# Reshaping a nanobody interface with chloroplast ribosomal protein S16

The starting design was a 125-residue nanobody modelled against the chloroplastic 30S ribosomal protein S16 from Pentapetalae. All structures and binding effects described here were computed, and none was measured. Numbering is sequential along each chain, without an antibody numbering scheme.

Target sequence: MVKLRLKRCGRKQRAVYRIVAIDVRSRREGRDLCKVGFYDPLKNQTYLNVPAILYFLEKGAQPTETVYDILKRAEFFKEFRLNQTKLN

Starting nanobody: QVQLVESGGGSVQAGGSLRLSCAASGNISSFAIMGWFRQGPGKEREGVASITIEYGTTYYTDSVKGRFTISQDNAKNTIYLQMNSLKPEDTAMYFCAGTMPKWIRVGGEDNPLYWGRGTQVTVSS

The predicted pose of the binder on its target:
């Protein structure tokens, strides 16, 4: 199962958050498949890789509640549609 | 400035097929998403199909799902719309469109859509 989740990254004093696609079915530990966004809480900046997120959602990736809220705030699904009805 | 040029429109009988092409004047890999829109007589423009260029993820409006197929040929800087089992309701001007930024900043400016001039598709009974 692939999830889209936040992962804390960066230096000890300058943490930022990546949005990653991760396979949680790995026997030892989940491995990051792809960085698809990042969020800097100090600067209140969020960046999203639109085609990558669309690809993983098509493959059944499950966003966490926090990632889903980020996508909703960004109006990501509006950009994705190009006036399409919904994700498949 | 990148230009999109559609071709392949025309008249066909119901049940027929057409293949639309959209050639980009620049490198198609500059686009994040490309797609097809249509506008029938007296109707608003609606999305038909789209494709992500890097990943090939496709999306279709419900009324064409199973009948239309969007595809890409990166070597030719072209996307296609294969339209099968055409119905009179598919009669419309078909427009190619695309957007370039792959990464968006939340709260930033809206990404521009690039549009072609359109190609007419007419499906007779």
């Amino acid at each position: 199962m692939v999830k889209l989740r936040l992962k804390r990254c960066g230096r000890k004093q300058r943490a930022v958050y990546r949005i990653v696609a991760i396979d949680v079915r790995s026997r030892r530990e989940g491995r990051d498949l792809c960085k698809v966004g990042f969020y800097d809480p100090l600067k209140n900046q969020t960046y999203l890789n639109v085609p990558a997120i669309l690809y993983f959602l098509e493959k059944g990736a499950q966003p966490t509640e926090t990632v889903y809220d980020i996508l909703k705030r960004a109006e990501f699904f509006k950009e994705f549609r190009l006036n399409q009805t919904k994700l498949n | 400035q990148v230009q999109l040029v559609e071709s392949g429109g025309g008249s066909v009988q119901a049940g027929g097929s057409l293949r639309l092409s959209c050639a980009a004047s620049g490198n198609i890999s500059s686009f994040a998403i490309m797609g097809w829109f249509r506008q029938g007589p007296g109707k608003e423009r609606e999305g038909v199909a789209s494709i992500t260029i890097e990943y090939g993820t496709t999306y279709y409006t419900d009324s064409v799902k199973g009948r239309f197929t969007i595809s890409q040929d990166n070597a030719k800087n072209t996307i296609y719309l294969q339209m099968n089992s055409l119905k009179p309701e598919d009669t419309a001007m078909y427009f190619c469109a695309g957007t370039m930024p792959k990464w968006i900043r939340v709260g930033g400016e809206d990404n521009p859509l690039y549009w072609g001039r359109g190609t007419q598709v007419t499906v007779s009974s």

The nanobody's CDR3 ran alongside a target strand, with Lys102, Ile104 and Val106 forming backbone hydrogen bonds to target Val50, Leu48 and Thr46, respectively. Its CDR2 rested on the adjoining helix, while Ile33 of CDR1 and framework Phe37 met Leu82 in the target's tail.

Each candidate was built from the best design so far, called the parent, and compared with it. Residues belong to the nanobody unless marked as the target's.

## CDR2 on the helix and CDR3 along the strand

The complex between the target and the Tyr55Thr/Lys102Ser/Leu113Lys variant was predicted to be far weaker than the parent's. No reliable pose emerged. In the parent, Tyr55 covered target Pro51, Ala52 and Tyr55, Lys102 also lay against that proline, and Leu113 grazed target Leu82. Shorter side chains at 55 and 102 may have left the helix uncovered.

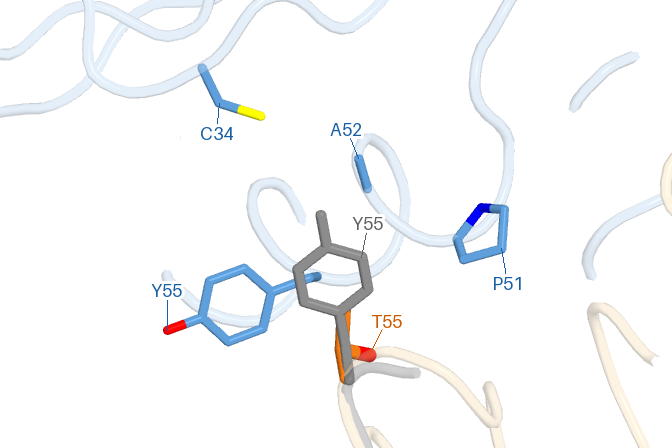
Tyr55Thr overlaid on the parent's pose near target Pro51, Ala52 and Tyr55, with the old side chain gray, the new one orange and target residues blue. In every panel, a dashed line is a polar contact in that particular model; the text goes by what most predictions agree on, which may be fewer bonds.

The Ile33Pro/Tyr55Ser/Tyr59Ala variant showed much poorer predicted binding and could not be placed with confidence. Ile33 and Tyr59 had contacted target Leu82 and Phe80, so the substitutions plausibly stripped hydrophobic surface from both the tail and helix contacts.

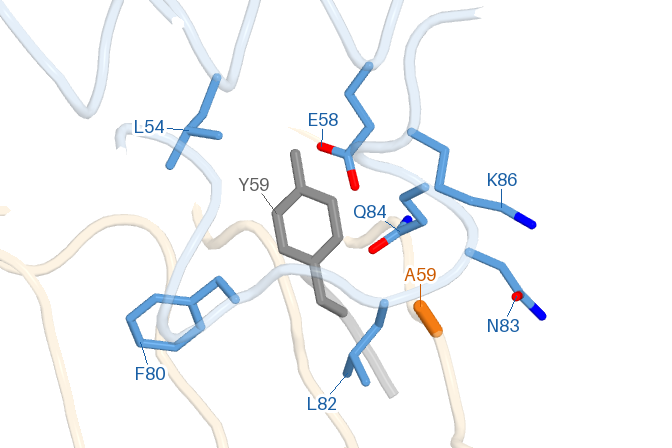
Tyr59Ala with target Leu54, Glu58, Phe80 and Leu82.

The Thr52Phe/Tyr55Asp/Trp103Tyr mutant was expected to bind far less avidly than the parent. Its orientation was unresolved. Thr52 had sat against target Pro51 and Leu54, while Trp103 spanned target Val36, Gly37 and Tyr47 through Asn49. Tyrosine offers less area than an indole, although crowding at 52 or charge at 55 could also have been responsible.

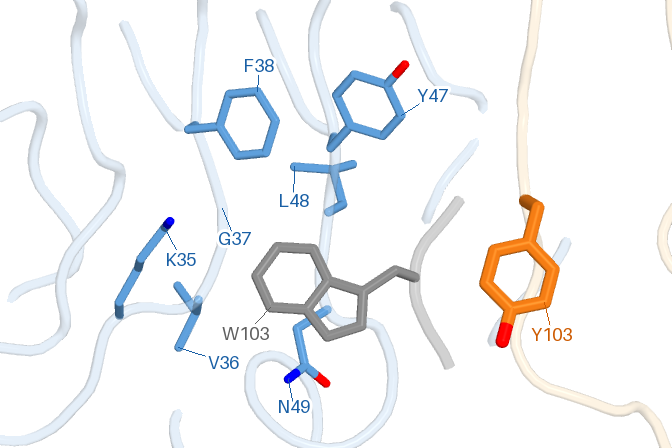
Trp103Tyr overlaid on the parent's pose, with target Val36, Gly37, Tyr47 and Asn49.

With Ala32Val/Thr52Ile/Ile104Trp, the modelled complex was much weaker and had no dependable geometry. Ala32 had only brushed target Pro51, and Ile104 had pressed against target Val50. Every substitution added bulk, perhaps more than these sites could accommodate.

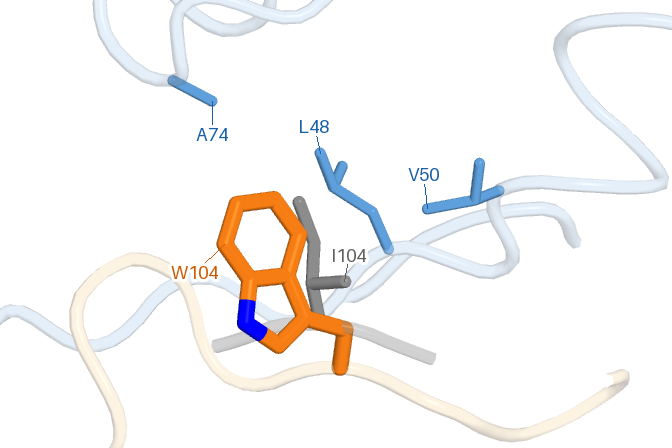
Ile104Trp with target Leu48, Val50 and Ala74.

The Ser50Asn/Trp103Phe/Ile104Arg variant showed far poorer computed binding, again without a credible pose. Ser50 had lightly touched target Phe80 through Leu82. The CDR3 substitutions shrank the broad ring at 103 and brought charge to a nonpolar contact at 104, either of which could have been costly.

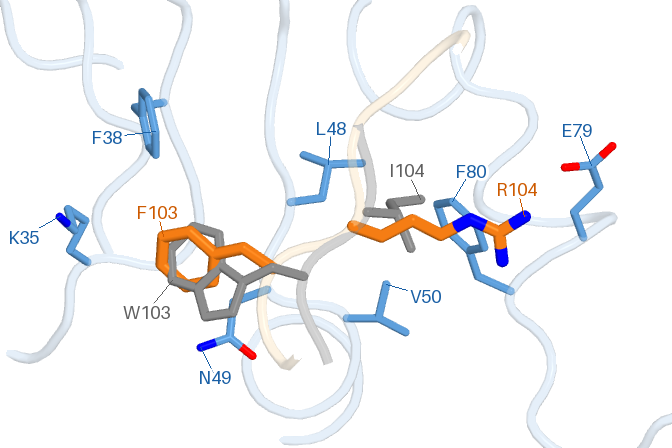
Trp103Phe and Ile104Arg with target Phe38, Leu48, Asn49 and Val50.

The Thr52Ser/Trp103Thr/Arg105Pro mutant was predicted to bind much less avidly, and its position was uncertain. Arg105 had lain against target Tyr47. Besides the loss of the indole, a proline's constrained backbone may have distorted the strand pairing.

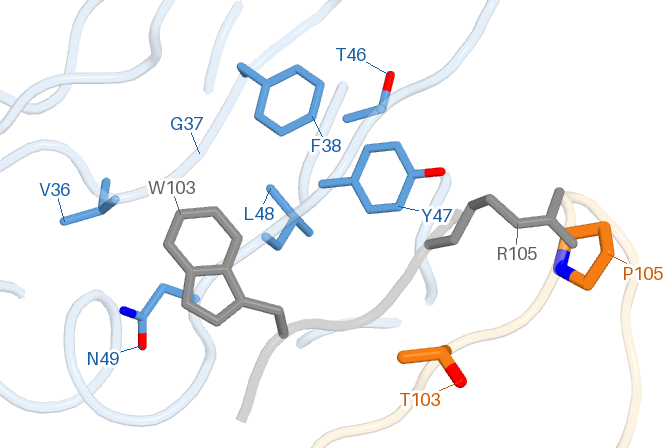
Trp103Thr and Arg105Pro overlaid on the parent's pose, with target Val36, Gly37 and Tyr47.

The Tyr55Asp/Thr58Gly complex was predicted to be far weaker than the parent's and yielded no trustworthy arrangement. Thr58 had made only glancing contact with target Glu58, making the lost aromatic cover at 55 a likely cause, though glycine could also have loosened CDR2.

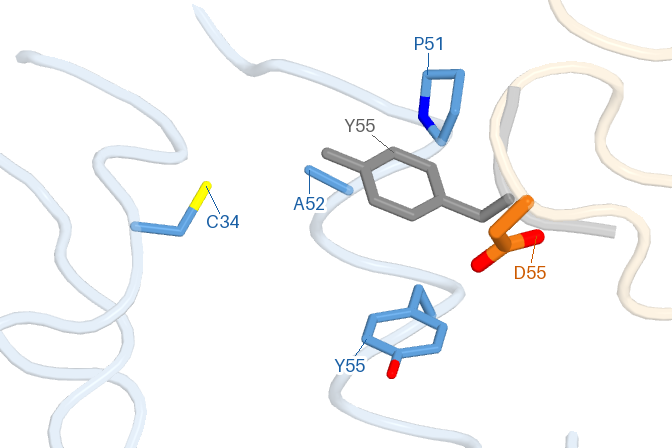
Tyr55Asp overlaid on the parent's pose, with target Pro51, Ala52 and Tyr55.

The Thr57His/Arg105Met variant showed much poorer predicted binding and no settled pose. Thr57 had hydrogen-bonded to target Glu58, and a larger imidazole might not reproduce the geometry of that short hydroxyl contact. The contribution of Met105 could not be separated.

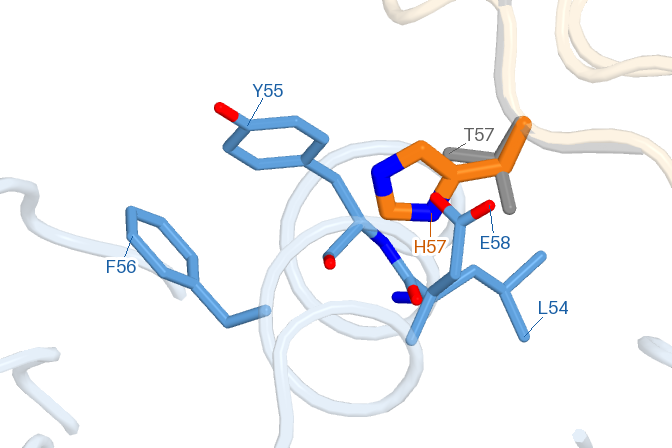
Thr57His overlaid on the parent's pose, with target Leu54, Tyr55 and Glu58.

The Tyr55Ile/Ile104Val mutant was expected to bind far less avidly and could not be reliably positioned. Valine removed just one carbon beside target Val50, whereas isoleucine replaced a flat ring on the helix, the more drastic change.

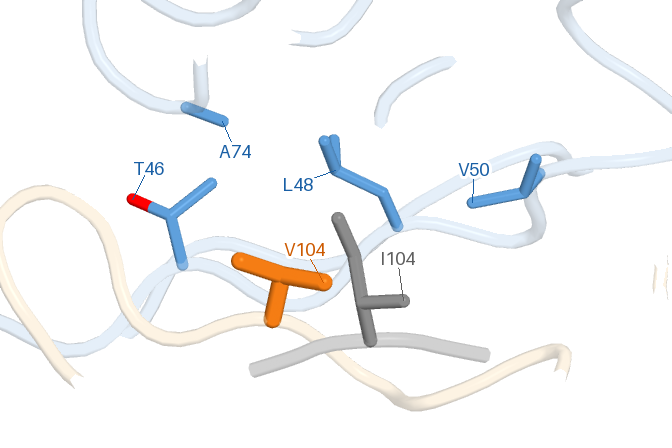
Ile104Val with target Thr46, Leu48 and Val50.

## The two sides of CDR2

The Ser50Tyr/Tyr59Lys complex was predicted to be weaker than the parent's. Tyr50 reached target Leu54, Phe80 and Leu82 and hydrogen-bonded to the Phe80 backbone, while Lys59 left that phenylalanine for target Gln84. However, the pose shifted, Ile33 and Phe37 lost target Leu82, and Lys102 lost its backbone bond. The new contacts apparently did not repay these losses.

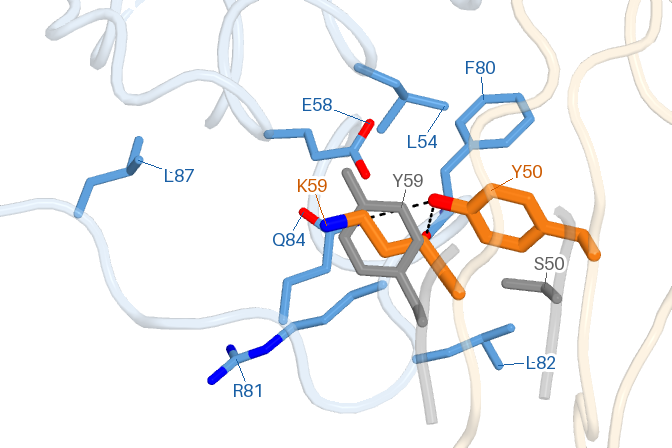
Ser50Tyr and Tyr59Lys with target Leu54, Phe80, Leu82 and Gln84.

The Tyr55Phe/Lys102His variant showed poorer computed binding, with no well-defined pose. The decline was smaller than in other candidates altered at 55, consistent with a benefit from keeping the ring. The missing hydroxyl or the histidine beside target Pro51 could explain the remaining deficit.

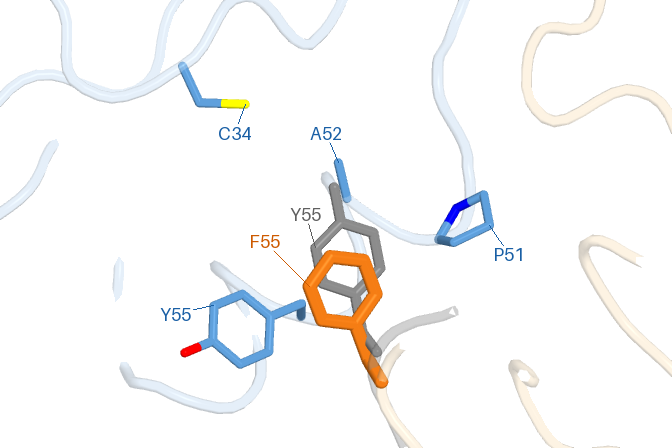
Tyr55Phe with target Pro51, Ala52 and Tyr55.

## The strand edge and the target's tail

The Ile104Val/Arg105Leu/Asp110Gly mutant was predicted to bind more avidly and became the parent. In a shifted pose, Val104 kept the backbone bond to target Leu48 and the contact with target Val50, while Leu105 met target Gln45 as well as Tyr47. Glycine removed an acid that had been close to target Glu79, plausibly relieving repulsion. Valine's tolerance here also pointed to Tyr55Ile as the earlier liability.

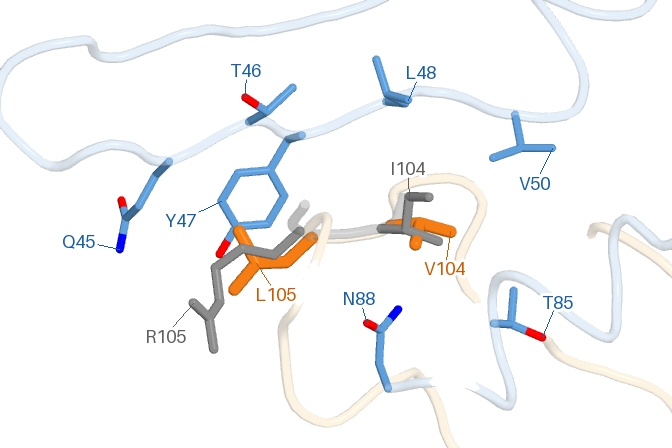
Ile104Val and Arg105Leu with target Gln45, Tyr47, Leu48 and Val50.

The Tyr59Gln/Pro101Glu complex was modelled as tighter than the parent's, and both substitutions were carried forward. Tyr59 had by then been resting on target Arg81. Gln59 hydrogen-bonded to that residue's backbone and contacted target Leu54 and Glu79, suggesting that a flexible amide suited this junction. Glu101 grazed target Gln84, where proline had made no steady contact, while Phe37 gained target Phe80 and Val104 gained target Gln84.

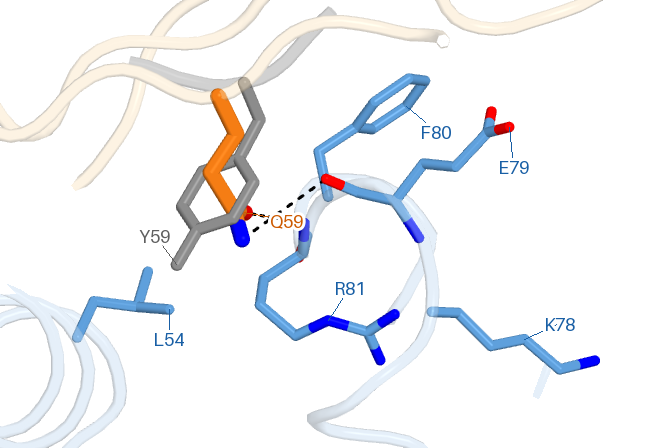
Tyr59Gln with target Leu54, Glu79, Phe80 and Arg81.

The Thr52Tyr/Val106Trp variant showed far poorer predicted binding and lacked a convincing pose. Thr52 had adjoined target Pro51, and Val106 had nestled among target Thr46, Leu48 and Ala74. Large rings may have overfilled either site.

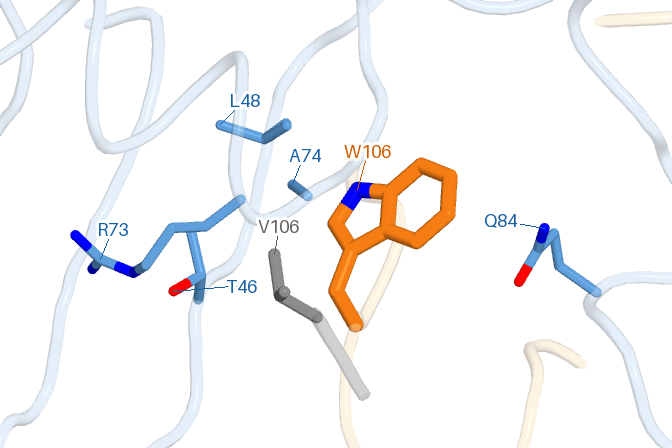
Val106Trp with target Thr46, Leu48 and Ala74.

The Gly107Asp/Gly110Ser mutant was expected to bind about as well as the parent, which was retained. Both glycines had brushed the target's tail. Asp107 formed a salt bridge with target Arg73, while Ser110 made no steady contact. As the pose moved, Trp103 exchanged target Lys35 for Phe38, Gln59 lost its hydrogen bond and Val104 lost target Gln84. Gains and losses apparently cancelled.

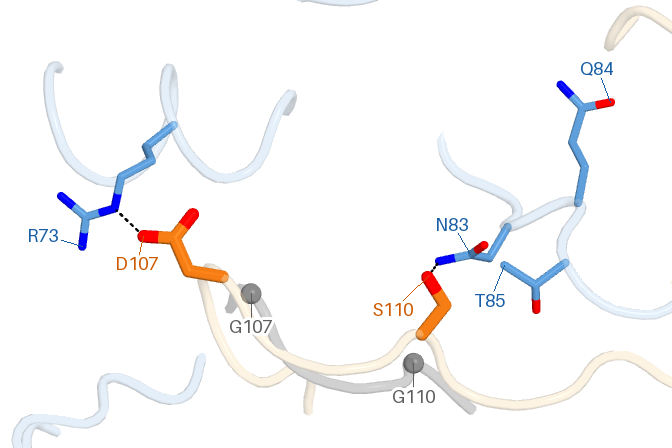
Gly107Asp and Gly110Ser with target Arg73, Gln84 and Thr85.

The Gln59Arg/Gly107Val complex was predicted to be far weaker than the parent's. Arg59 hydrogen-bonded to the backbone of target Lys78 and Glu79 instead of Arg81, and Val107 grazed target Asn44 instead of Leu87. Asn111 and Leu113 even gained contacts with the tail, so the contacts did not explain the decline.

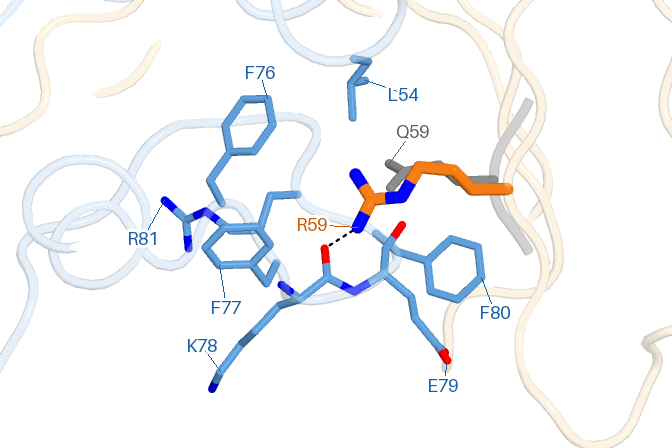
Gln59Arg with target Leu54, Lys78, Glu79 and Arg81.

The Ser50Asp/Lys102Tyr variant showed much poorer computed binding. Ser50 had rested on target Phe80, whereas Asp50 formed a salt bridge and hydrogen bonds with target Arg81 and touched target Leu82. Tyr102 preserved the lysine's contacts. Yet Thr57 lost target Leu54, Gln59 lost its hydrogen bond and Val104 lost target Gln84, suggesting that the new ion pair came at the expense of the wider fit.

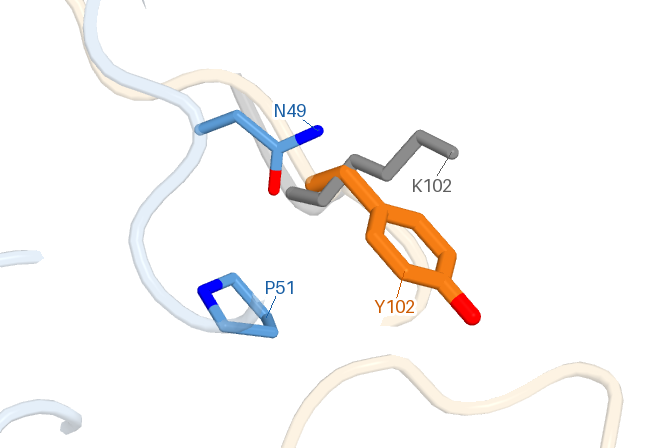
Lys102Tyr with target Asn49 and Pro51.

## The periphery of CDR2 and CDR3

The Thr57Asp/Glu109Ile/Leu113Asn mutant was predicted to bind far less avidly, with no reliable placement. Glu109 had lacked a steady contact and Leu113 had only skimmed target Leu82. As with histidine, position 57 lost its hydroxyl partner for target Glu58, and aspartate probably added repulsion.

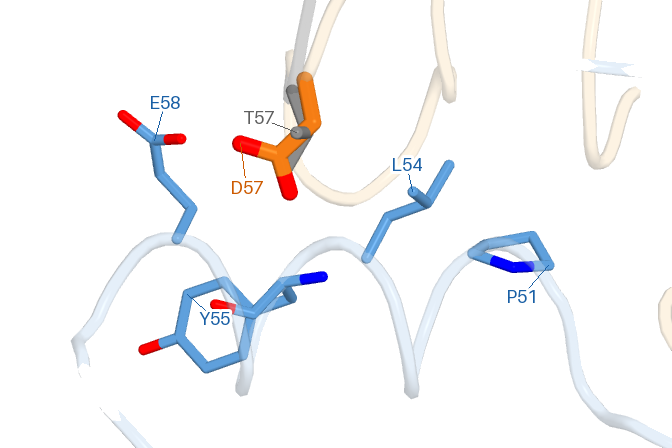
Thr57Asp with target Leu54, Tyr55 and Glu58.

The Leu105Lys/Glu109Asp complex was predicted to be tighter than the parent's, and this candidate replaced it. Lys105 kept the leucine's contacts with target Gln45 and Tyr47, presumably through its aliphatic stem. Asp109 lightly touched target Lys86, a complementary charge. Val104 also reached that lysine, and Asn111 gained a backbone bond to target Thr85, so closer engagement of the tail may account for the gain.

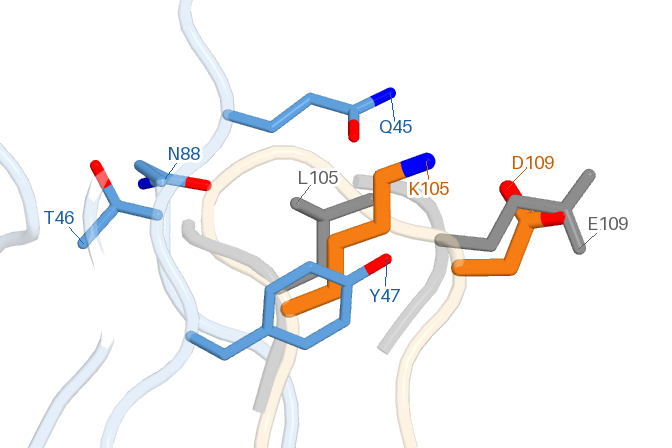
Leu105Lys and Glu109Asp with target Gln45, Tyr47 and Asn88.

## The complex as a whole

The best design carried Tyr59Gln/Pro101Glu/Ile104Val/Arg105Lys/Glu109Asp/Asp110Gly. It was predicted to bind far better than the starting nanobody, with moderate confidence in the interface.

Final nanobody: QVQLVESGGGSVQAGGSLRLSCAASGNISSFAIMGWFRQGPGKEREGVASITIEYGTTQYTDSVKGRFTISQDNAKNTIYLQMNSLKPEDTAMYFCAGTMEKWVKVGGDGNPLYWGRGTQVTVSS

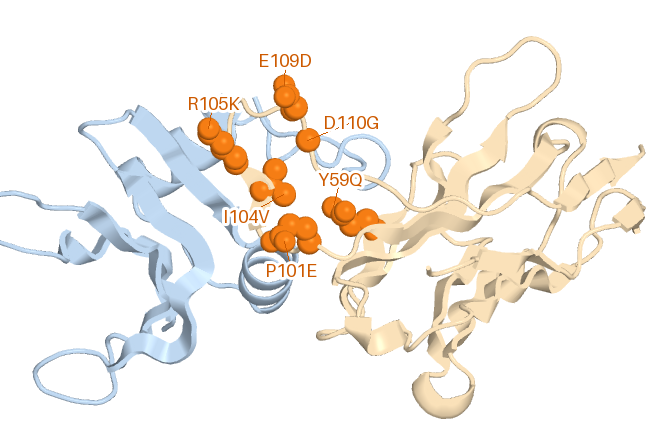
The final complex, with the target pale blue, the nanobody pale orange and side chains that differ from the start as orange spheres.

Because substitutions were always made together, preferences at single positions remain inferences. The predictions favored a CDR3 backbone paired with target Thr46, Leu48 and Val50, carrying the broad indole of Trp103, compact aliphatic side chains at 104 and 106, and lysines at 102 and 105. On the helix, they favored Tyr55 over target Pro51, a small Thr52, and the Thr57 hydroxyl facing target Glu58.

Toward the tail, they favored hydrophobic Ile33 and Phe37, a small Ser50 and glycines at 107 and 110. A neutral Gln59 was also preferred, although its hydrogen bond was absent from the final model. The predictions argued against losing the rings at 55 and 103, adding bulk at 52, 104 or 106, placing an acid at 57, and gaining a salt bridge at the cost of established contacts.